The target is a tetratricopeptide repeat protein from Rhizobium.

Target sequence: MNAVGYYYQNGIGTKEDQTIARNWFQKAADAGSAAGALNLAWYYENGKDQDQAVAFQYYKKSAELNSASGRFALGRFYDDGLGTAVNRQEAIKWYLRAMDTGYNRAAYRLAFAYDATFSSDNAAENILLAMRQGDRQIADELKAFSPFTRTALKRSLLRRGLYNGPLDDEIDQPLKSALENYAMTYGG

Starting binder sequence: MTEQAKAFVGWGSKILAAYEKSPPEDKEFFKELFESWQEFVEEEGLDDEEELQELFDAFEEAEQ

A model of the two together, with the target as the first chain:
Amino acid sequence: MNAVGYYYQNGIGTKEDQTIARNWFQKAADAGSAAGALNLAWYYENGKDQDQAVAFQYYKKSAELNSASGRFALGRFYDDGLGTAVNRQEAIKWYLRAMDTGYNRAAYRLAFAYDATFSSDNAAENILLAMRQGDRQIADELKAFSPFTRTALKRSLLRRGLYNGPLDDEIDQPLKSALENYAMTYGG
Amino acid sequence: MTEQAKAFVGWGSKILAAYEKSPPEDKEFFKELFESWQEFVEEEGLDDEEELQELFDAFEEAEQ
């Protein structure tokens, strides 16, 4: 049994413990702490007093205080309509700002957000960026992307000399091999 | 262990569990969340508590 399991079995992490932690985060957020706002937002998203609208407001505060994770989470809330109406243009904006402040793995979410807004070339480039950054599972999710994004991805890989098959929307083995070669060539 | 120390252990444990379950694109979020919580632990002078040091070590290991 790992330490986490032991603590739960012995009453640590109870609802009372969450209320005490929440009070600390409230104090920090009131003092202008981006980290306080981030923890408080996560409390309202996932704690005993779930409230997505309140979580949204505190993720927004954290993002405006330059938290990279706050910006990523705000993007996710706009993308998925959590605590706010779906707004994929705002999601893209905040994912890009998250990347600018160090949240490099936002590319995974950007690929899907660009796809949903019919920006197929940008979607394809962010599929490649996600592959490069280690989110290689995206290559197993290509059916979730539009035919236009899949074709744009082939075109991008063709320009890089990694793909030599048909420029249609089929998920073929040359496309899968090209994605793997791309990740090996440019991945860290 | 004080109620304050228990609350810190509880929150850190919740973050670690979420980190371990998270998809790869969310790992950085939980890392920042944990590191920010760790700073609060240090500000409260609780960083010498054995249980909290065990959590710090467990998170570092999970990042490997």

All structures and outcomes here are computer predictions, with no laboratory measurement behind them.

Step 1 makes the swaps W11I, K14M and P24N in the starting binder, and computed binding goes down sharply. In the binder's first helix, W11 lies against target A21, F25, W42 and Y43 and hydrogen-bonds to N39. Isoleucine keeps A21 and F25 and adds Q18 but loses the rest, so the missing ring is a plausible cause. Meanwhile, M14 gives up a hydrogen bond to the backbone of target N46, and N24 loses one to target R105.

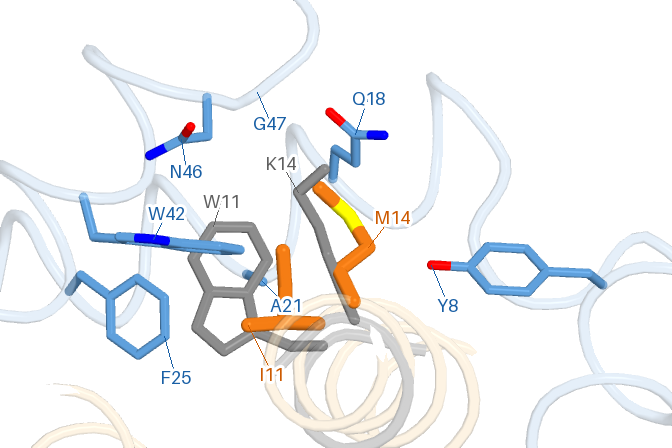
W11I and K14M near target A21, F25, W42 and N46, with old side chains gray, new ones orange and target residues blue. These views use one predicted model apiece and draw its polar contacts as dashes; a bond that most other predictions lack is treated as absent in the text.

Step 2 tries Q4F, K14W and L16V, and predicted binding is essentially unchanged. F4 meets target W24 as the glutamine does. W14 trades the lysine's hydrogen bond for broader contact along target W42, Y43, N46 and G47, while the shorter V16 no longer reaches target V4. Gains and losses may cancel, and the starting design remains the current lead.

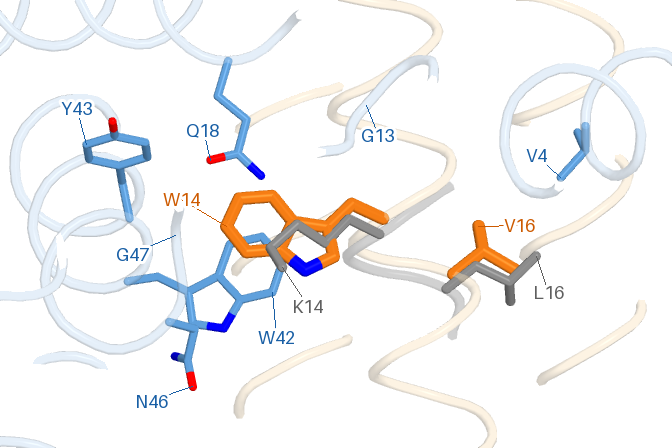
K14W and L16V with target V4, W42, Y43 and N46.

With V9L, E28D and W37A, step 3 gives a better predicted binder. Like the valine, L9 rests against target Y7 and I12. In the second helix, D28 stays on target Y103 but lacks the glutamate's hydrogen bond to the N104 backbone, and W37A removes a large ring that only grazes target N39. These contacts do not explain the gain. All three swaps are carried forward as the current lead.

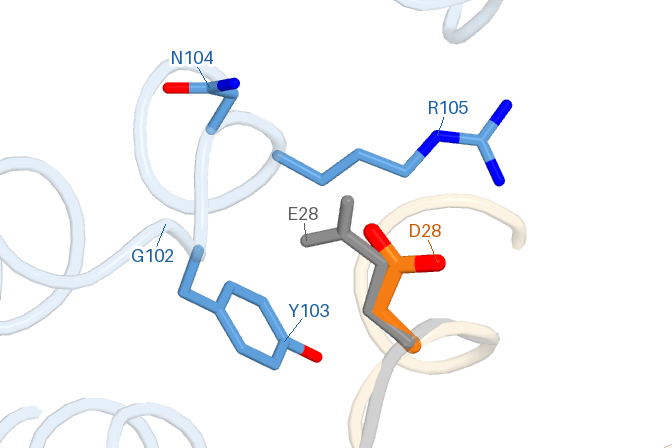
E28D beside target Y103, N104 and R105.

Step 4 introduces K14F, I15N and E25F, and the design is strongly disfavored by the calculation. Binder I15 offers a nonpolar surface to target W42, whereas asparagine hydrogen-bonds to it. F14 still touches target W42 and N46 but lacks the lysine's hydrogen bond. F25 lies against target Y108 and R109, without the glutamate's bonds to Y103 and Q137. Poorer nonpolar cover for target W42 may contribute, alongside the lost bonds.

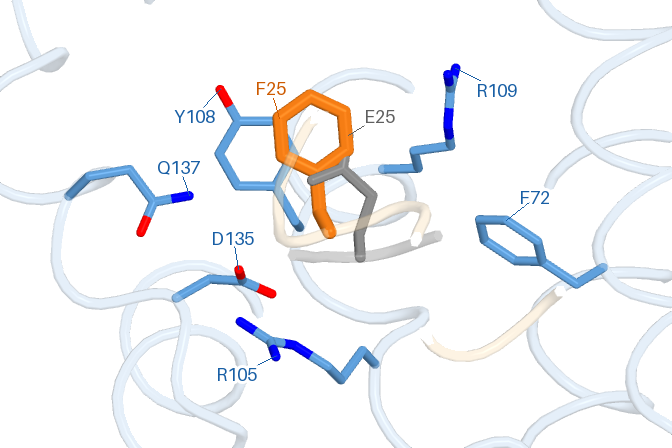
E25F among target Y108, R109, D135 and Q137.

The step 5 variant, L9Y, K14I and F29Y, ranks far lower. Binder F29 occupies a pocket formed by target L38, W42, Y59, S69, A73 and Y103. Tyrosine hydrogen-bonds to target Y59 and meets F72 but leaves L38, suggesting that the hydroxyl shifts the ring in a pocket better suited to phenylalanine. I14 also loses the bond to target N46, while Y9 keeps the leucine's partners.

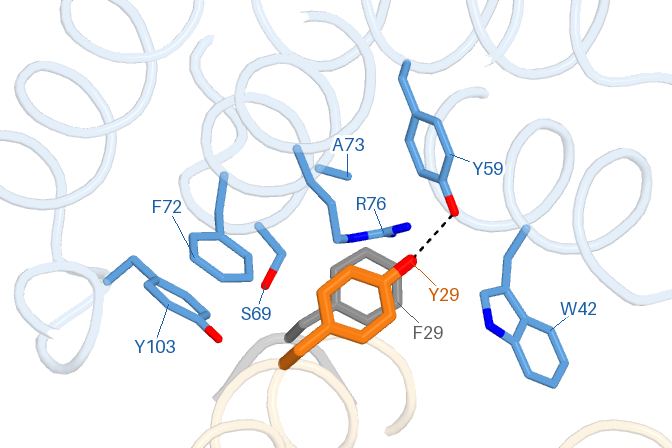
F29Y with target W42, Y59, S69, F72, A73 and Y103.

Step 6 combines W11F, E25Y and F40I, leaving computed binding about level. F11 reaches the same target residues as tryptophan, though it cannot hydrogen-bond to N39. Y25 removes a negative charge near target D135 and bonds to that residue through the backbone, but the bonds to Y103 and Q137 disappear. I40 holds target F25 and A35 and lets go of A28. The current lead is retained.

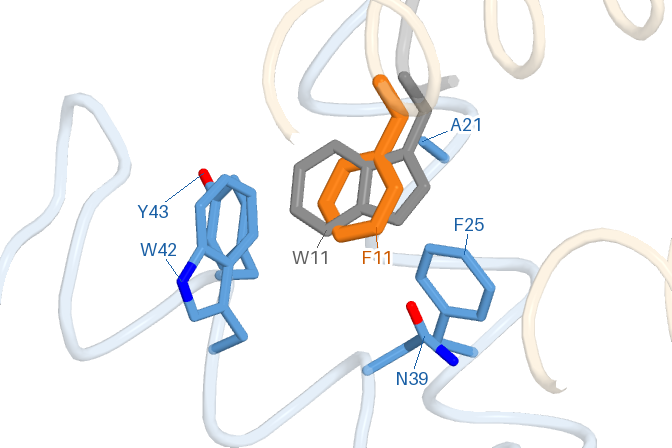
W11F among target A21, F25, N39, W42 and Y43.

Predicted binding is reduced in step 7, which makes E3R, K6R and A18D. R3 gains a salt bridge to target E16, and R6 settles against target D17. D18 replaces alanine's nonpolar contact with target W42 by a hydrogen bond, and binder F30 loses touch with the same ring. A charge beside that tryptophan may cost more than an exposed salt bridge returns.

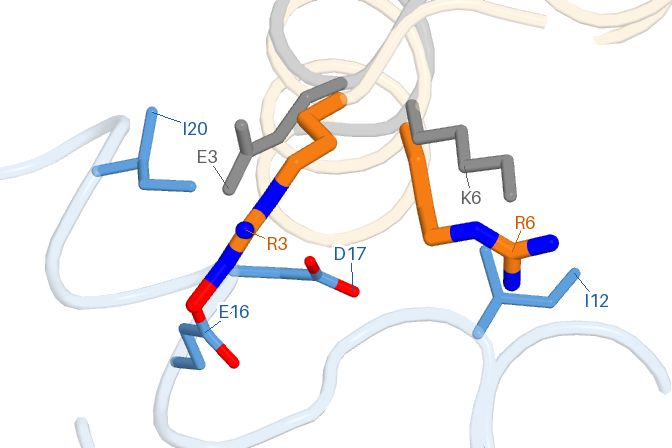
E3R and K6R near target E16, D17 and I20.

Step 8 brings Q4E, K14I and L33A, and the result is a much poorer predicted binder. The complex cannot be modelled reliably, so the new contacts are unknown. In the current lead, Q4 touches target W24, K14 meets target W42 and N46, and L33 fits against target L38, N39 and W42. Alanine would probably leave a gap there, although the other swaps may share the blame.

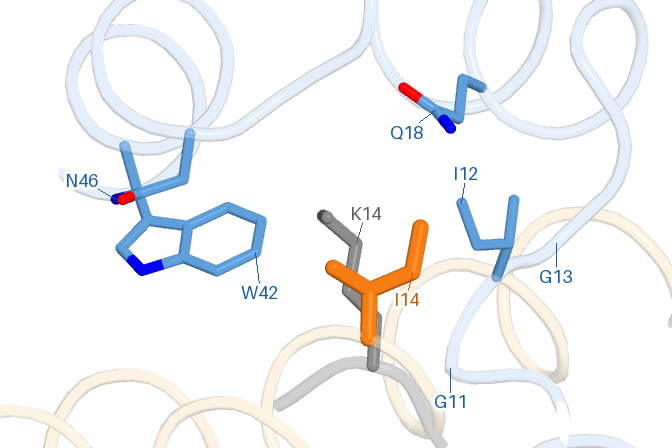
K14I near target Q18, W42 and N46.

After E32M, L33M and F40S in step 9, computed binding drops steeply. Binder E32 hydrogen-bonds to target S67 and S69, which methionine's side chain cannot do, and M32 touches Y103 instead. M33 keeps target L38 and W42 but loses N39. The small, polar S40 leaves target F25, A28 and A35 for W24. Both polar anchoring and nonpolar contact suffer along the second helix, and either could explain the fall.

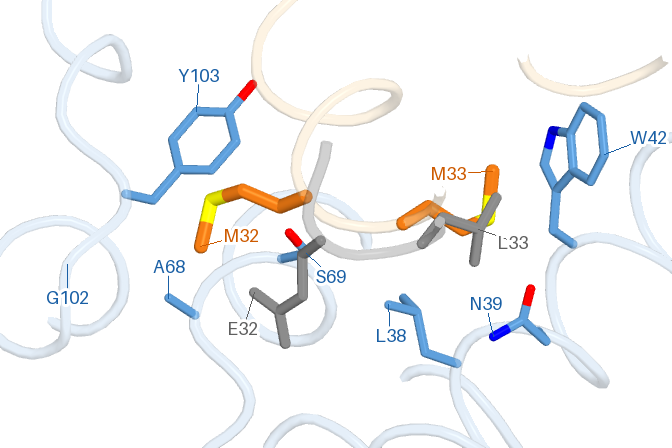
E32M and L33M with target L38, N39, W42, S69 and Y103.

Step 10, with K27R, F30E and L33I, ranks lower. Position 27 has little target contact with either side chain. E30 scarcely reaches target W42, which the phenylalanine ring covers, and I33 retains target L38 and W42 but not N39. A new salt bridge from binder D28 to target R105 appears insufficient to offset the looser fit.

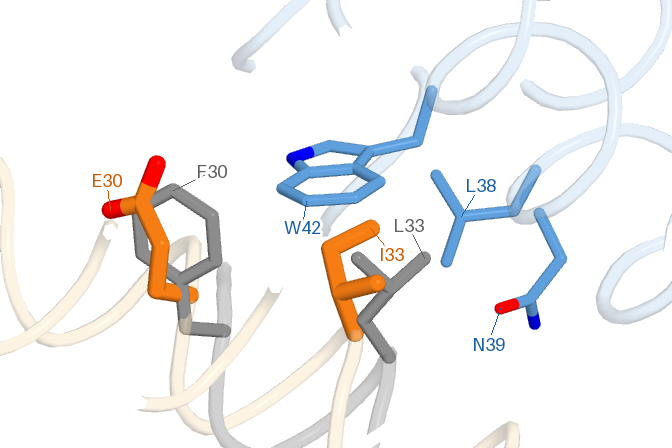
L33I and F30E beside target L38, N39 and W42.

In step 11, A7N, L9Y and D28I are disfavored by the calculation. N7 adds contact with target Q18 and a hydrogen bond to the A21 backbone, while Y9 keeps target I12 but loses Y7. I28 extends from target Y103 to N104 and R105. The contacts offer no clear explanation, though a nonpolar side chain may suit this polar target loop poorly.

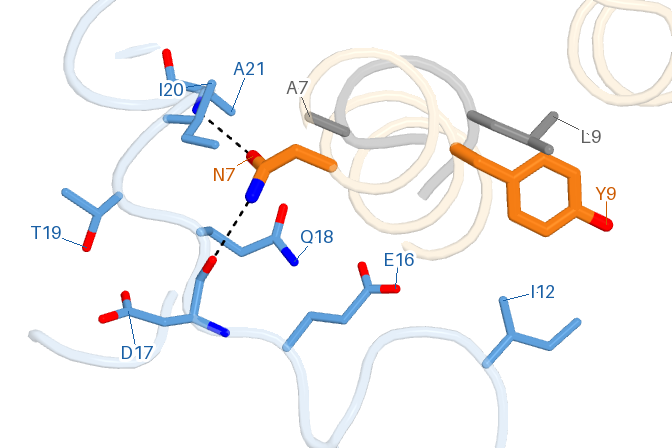
A7N and L9Y near target I12, Q18, I20 and A21.

Step 12 makes L9K, P24F and E25K, and predicted binding is greatly reduced. K9 keeps target Y7 but loses the nonpolar I12. F24 moves from target Q137 onto R105, G134 and D135. K25 touches only target Y108, losing the bonds to Y103 and Q137. Lysine might be expected to pair with target D135, but no salt bridge forms, perhaps because the nearby R105 and R109 discourage another positive charge.

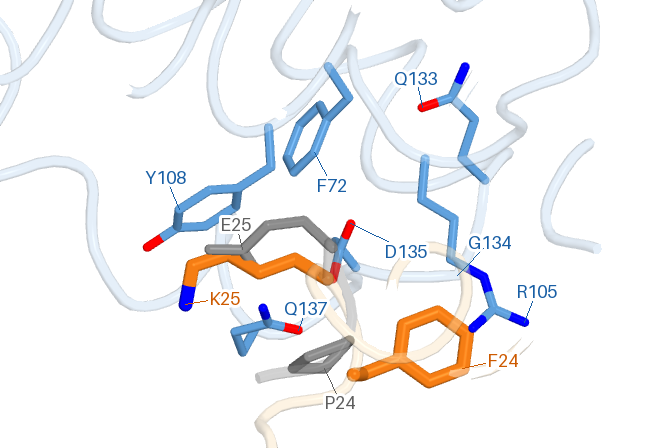
E25K and P24F with target R105, Y108, G134, D135 and Q137.

The swaps in step 13 are E20K, E25Y and F40I, and computed binding goes up. Y25 lies against target Y108 and D135, with backbone hydrogen bonds to Y103 and D135, and removes the like-charge pairing. I40 keeps target F25, A28 and A35, and binder D28 gains bonds to target S69 and N104. Position 20 has no lasting target contact before or after.

Step 6 makes the same swaps at 25 and 40 without a gain, so either W11F cancels a benefit there or E20K helps indirectly here. All three swaps join the current lead.

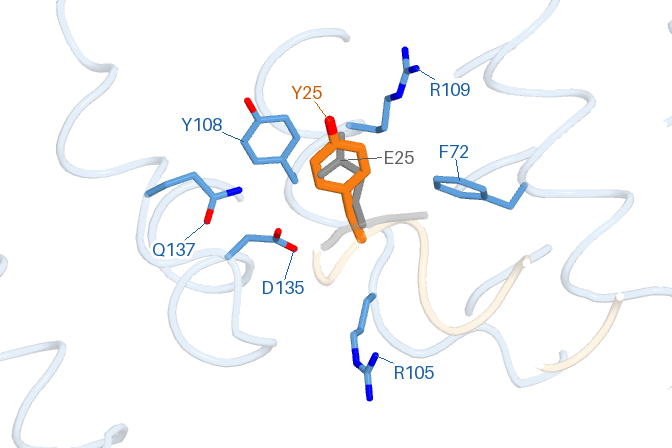
E25Y among target Y108, R109, D135 and Q137.

Step 14 tests S13M, K14I and L33S, and the design ranks much lower. M13 gains contact with target A3, V4 and Y7, and I14 adds target Q18 while staying on W42. S33 hydrogen-bonds to target N39 but is too short to reach L38 and W42. That lost contact is a likely cost, although K14I is also present in two earlier large declines.

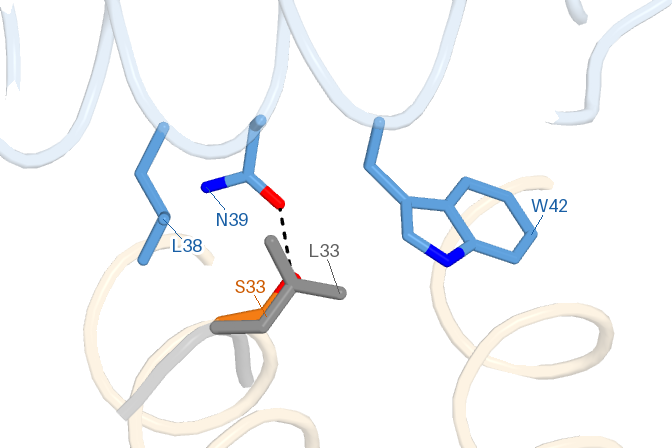
L33S beside target L38, N39 and W42.

With L16F, A17L and K27R, step 15 yields a poorer predicted binder. F16 makes firmer contact with target V4, but L17 loses the alanine's contact with target Y8, and R27 has no stable partner. Farther away, binder P24 leaves target G134 and D135, and Y25 loses its bond to target Y103. Larger side chains on the first helix may shift how the whole binder sits.

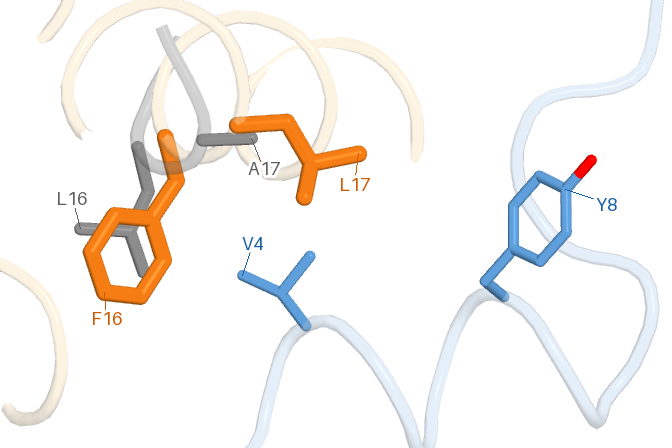
A17L and L16F near target V4 and Y8.

Step 16 applies L33F, V41I and E54D, and computed binding goes down. F33 meets target L38, N39 and W42, as leucine does, but lacks its backbone hydrogen bond to N39. Positions 41 and 54 have little or no target contact in either form. Binder P24 and Y25 slip as in step 15, suggesting that the bulkier ring displaces the second helix.

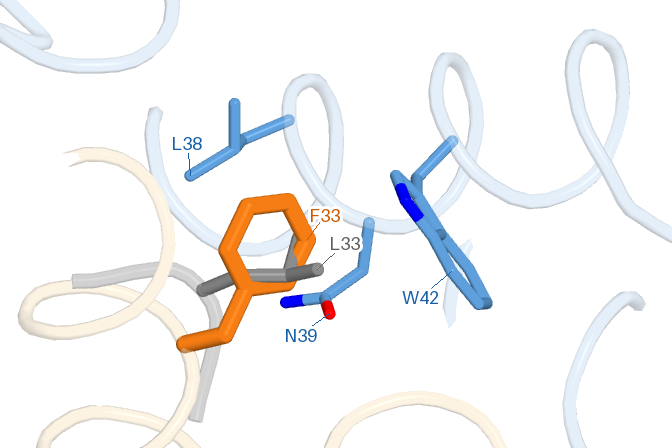
L33F with target L38, N39 and W42.

Step 17 makes Y25K, F30Y and L33K, which are heavily disfavored by the calculation. No dependable bound arrangement emerges, so only the old contacts can guide an explanation. The swaps remove the ring lying on target Y108, add a hydroxyl to one beside target W42, and put a charge where leucine meets target L38 and W42. Burying that charge would probably be costly.

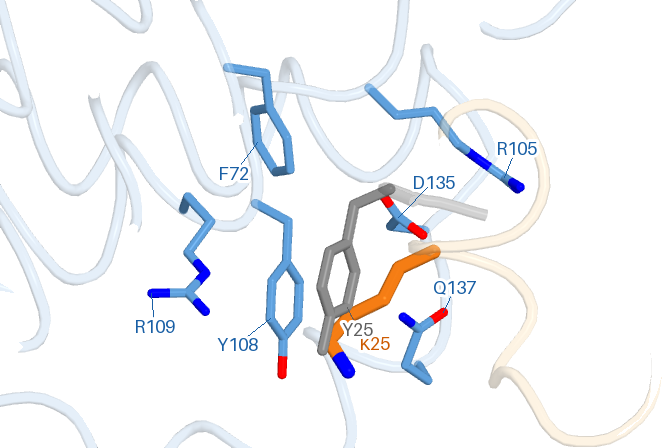
Y25K near target R105, Y108, R109 and D135.

The best design overall comes from step 13 and carries V9L, E20K, E25Y, E28D, W37A and F40I. It is a far better predicted binder than the start, and its interface is modelled with confidence.

Final binder sequence: MTEQAKAFLGWGSKILAAYKKSPPYDKDFFKELFESAQEIVEEEGLDDEEELQELFDAFEEAEQ

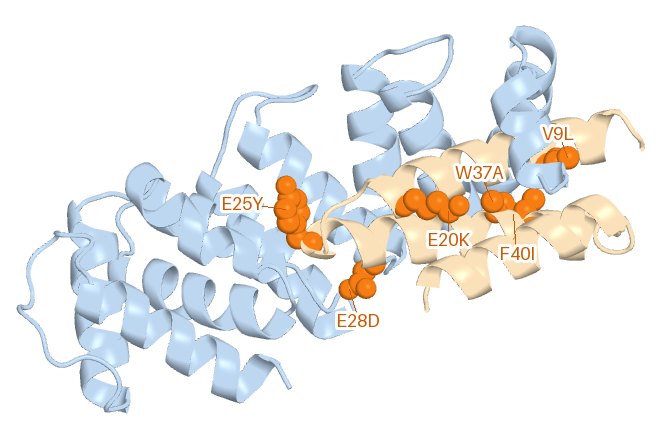
The final complex, with the target pale blue, the binder pale orange and side chains that differ from the start as orange spheres.

The predictions favor a binder that surrounds target W42 with nonpolar surface, here from W11, I15, F29, F30 and L33. Because swaps come in groups, preferences at single positions are inferences. Position 11 appears to need an aromatic ring, and position 29 a phenylalanine for the pocket by target Y59 and Y103. Leucine is favored at 33, where every design with an alternative ranks lower. Position 14 accepts lysine or tryptophan, and position 40 suits isoleucine or phenylalanine against target F25 and A35.

At the polar end of the site, the calculation favors designs with E32 bonding to target S67 and S69, D28 beside target N104 and R105, and Y25 against target Y108 and D135. It disfavors designs with lysine at 25, acidic or small polar replacements for the nonpolar residues around target W42, or extra bulk at 16 and 17. Added peripheral contacts and salt bridges do not rescue predicted binding when the central fit loosens.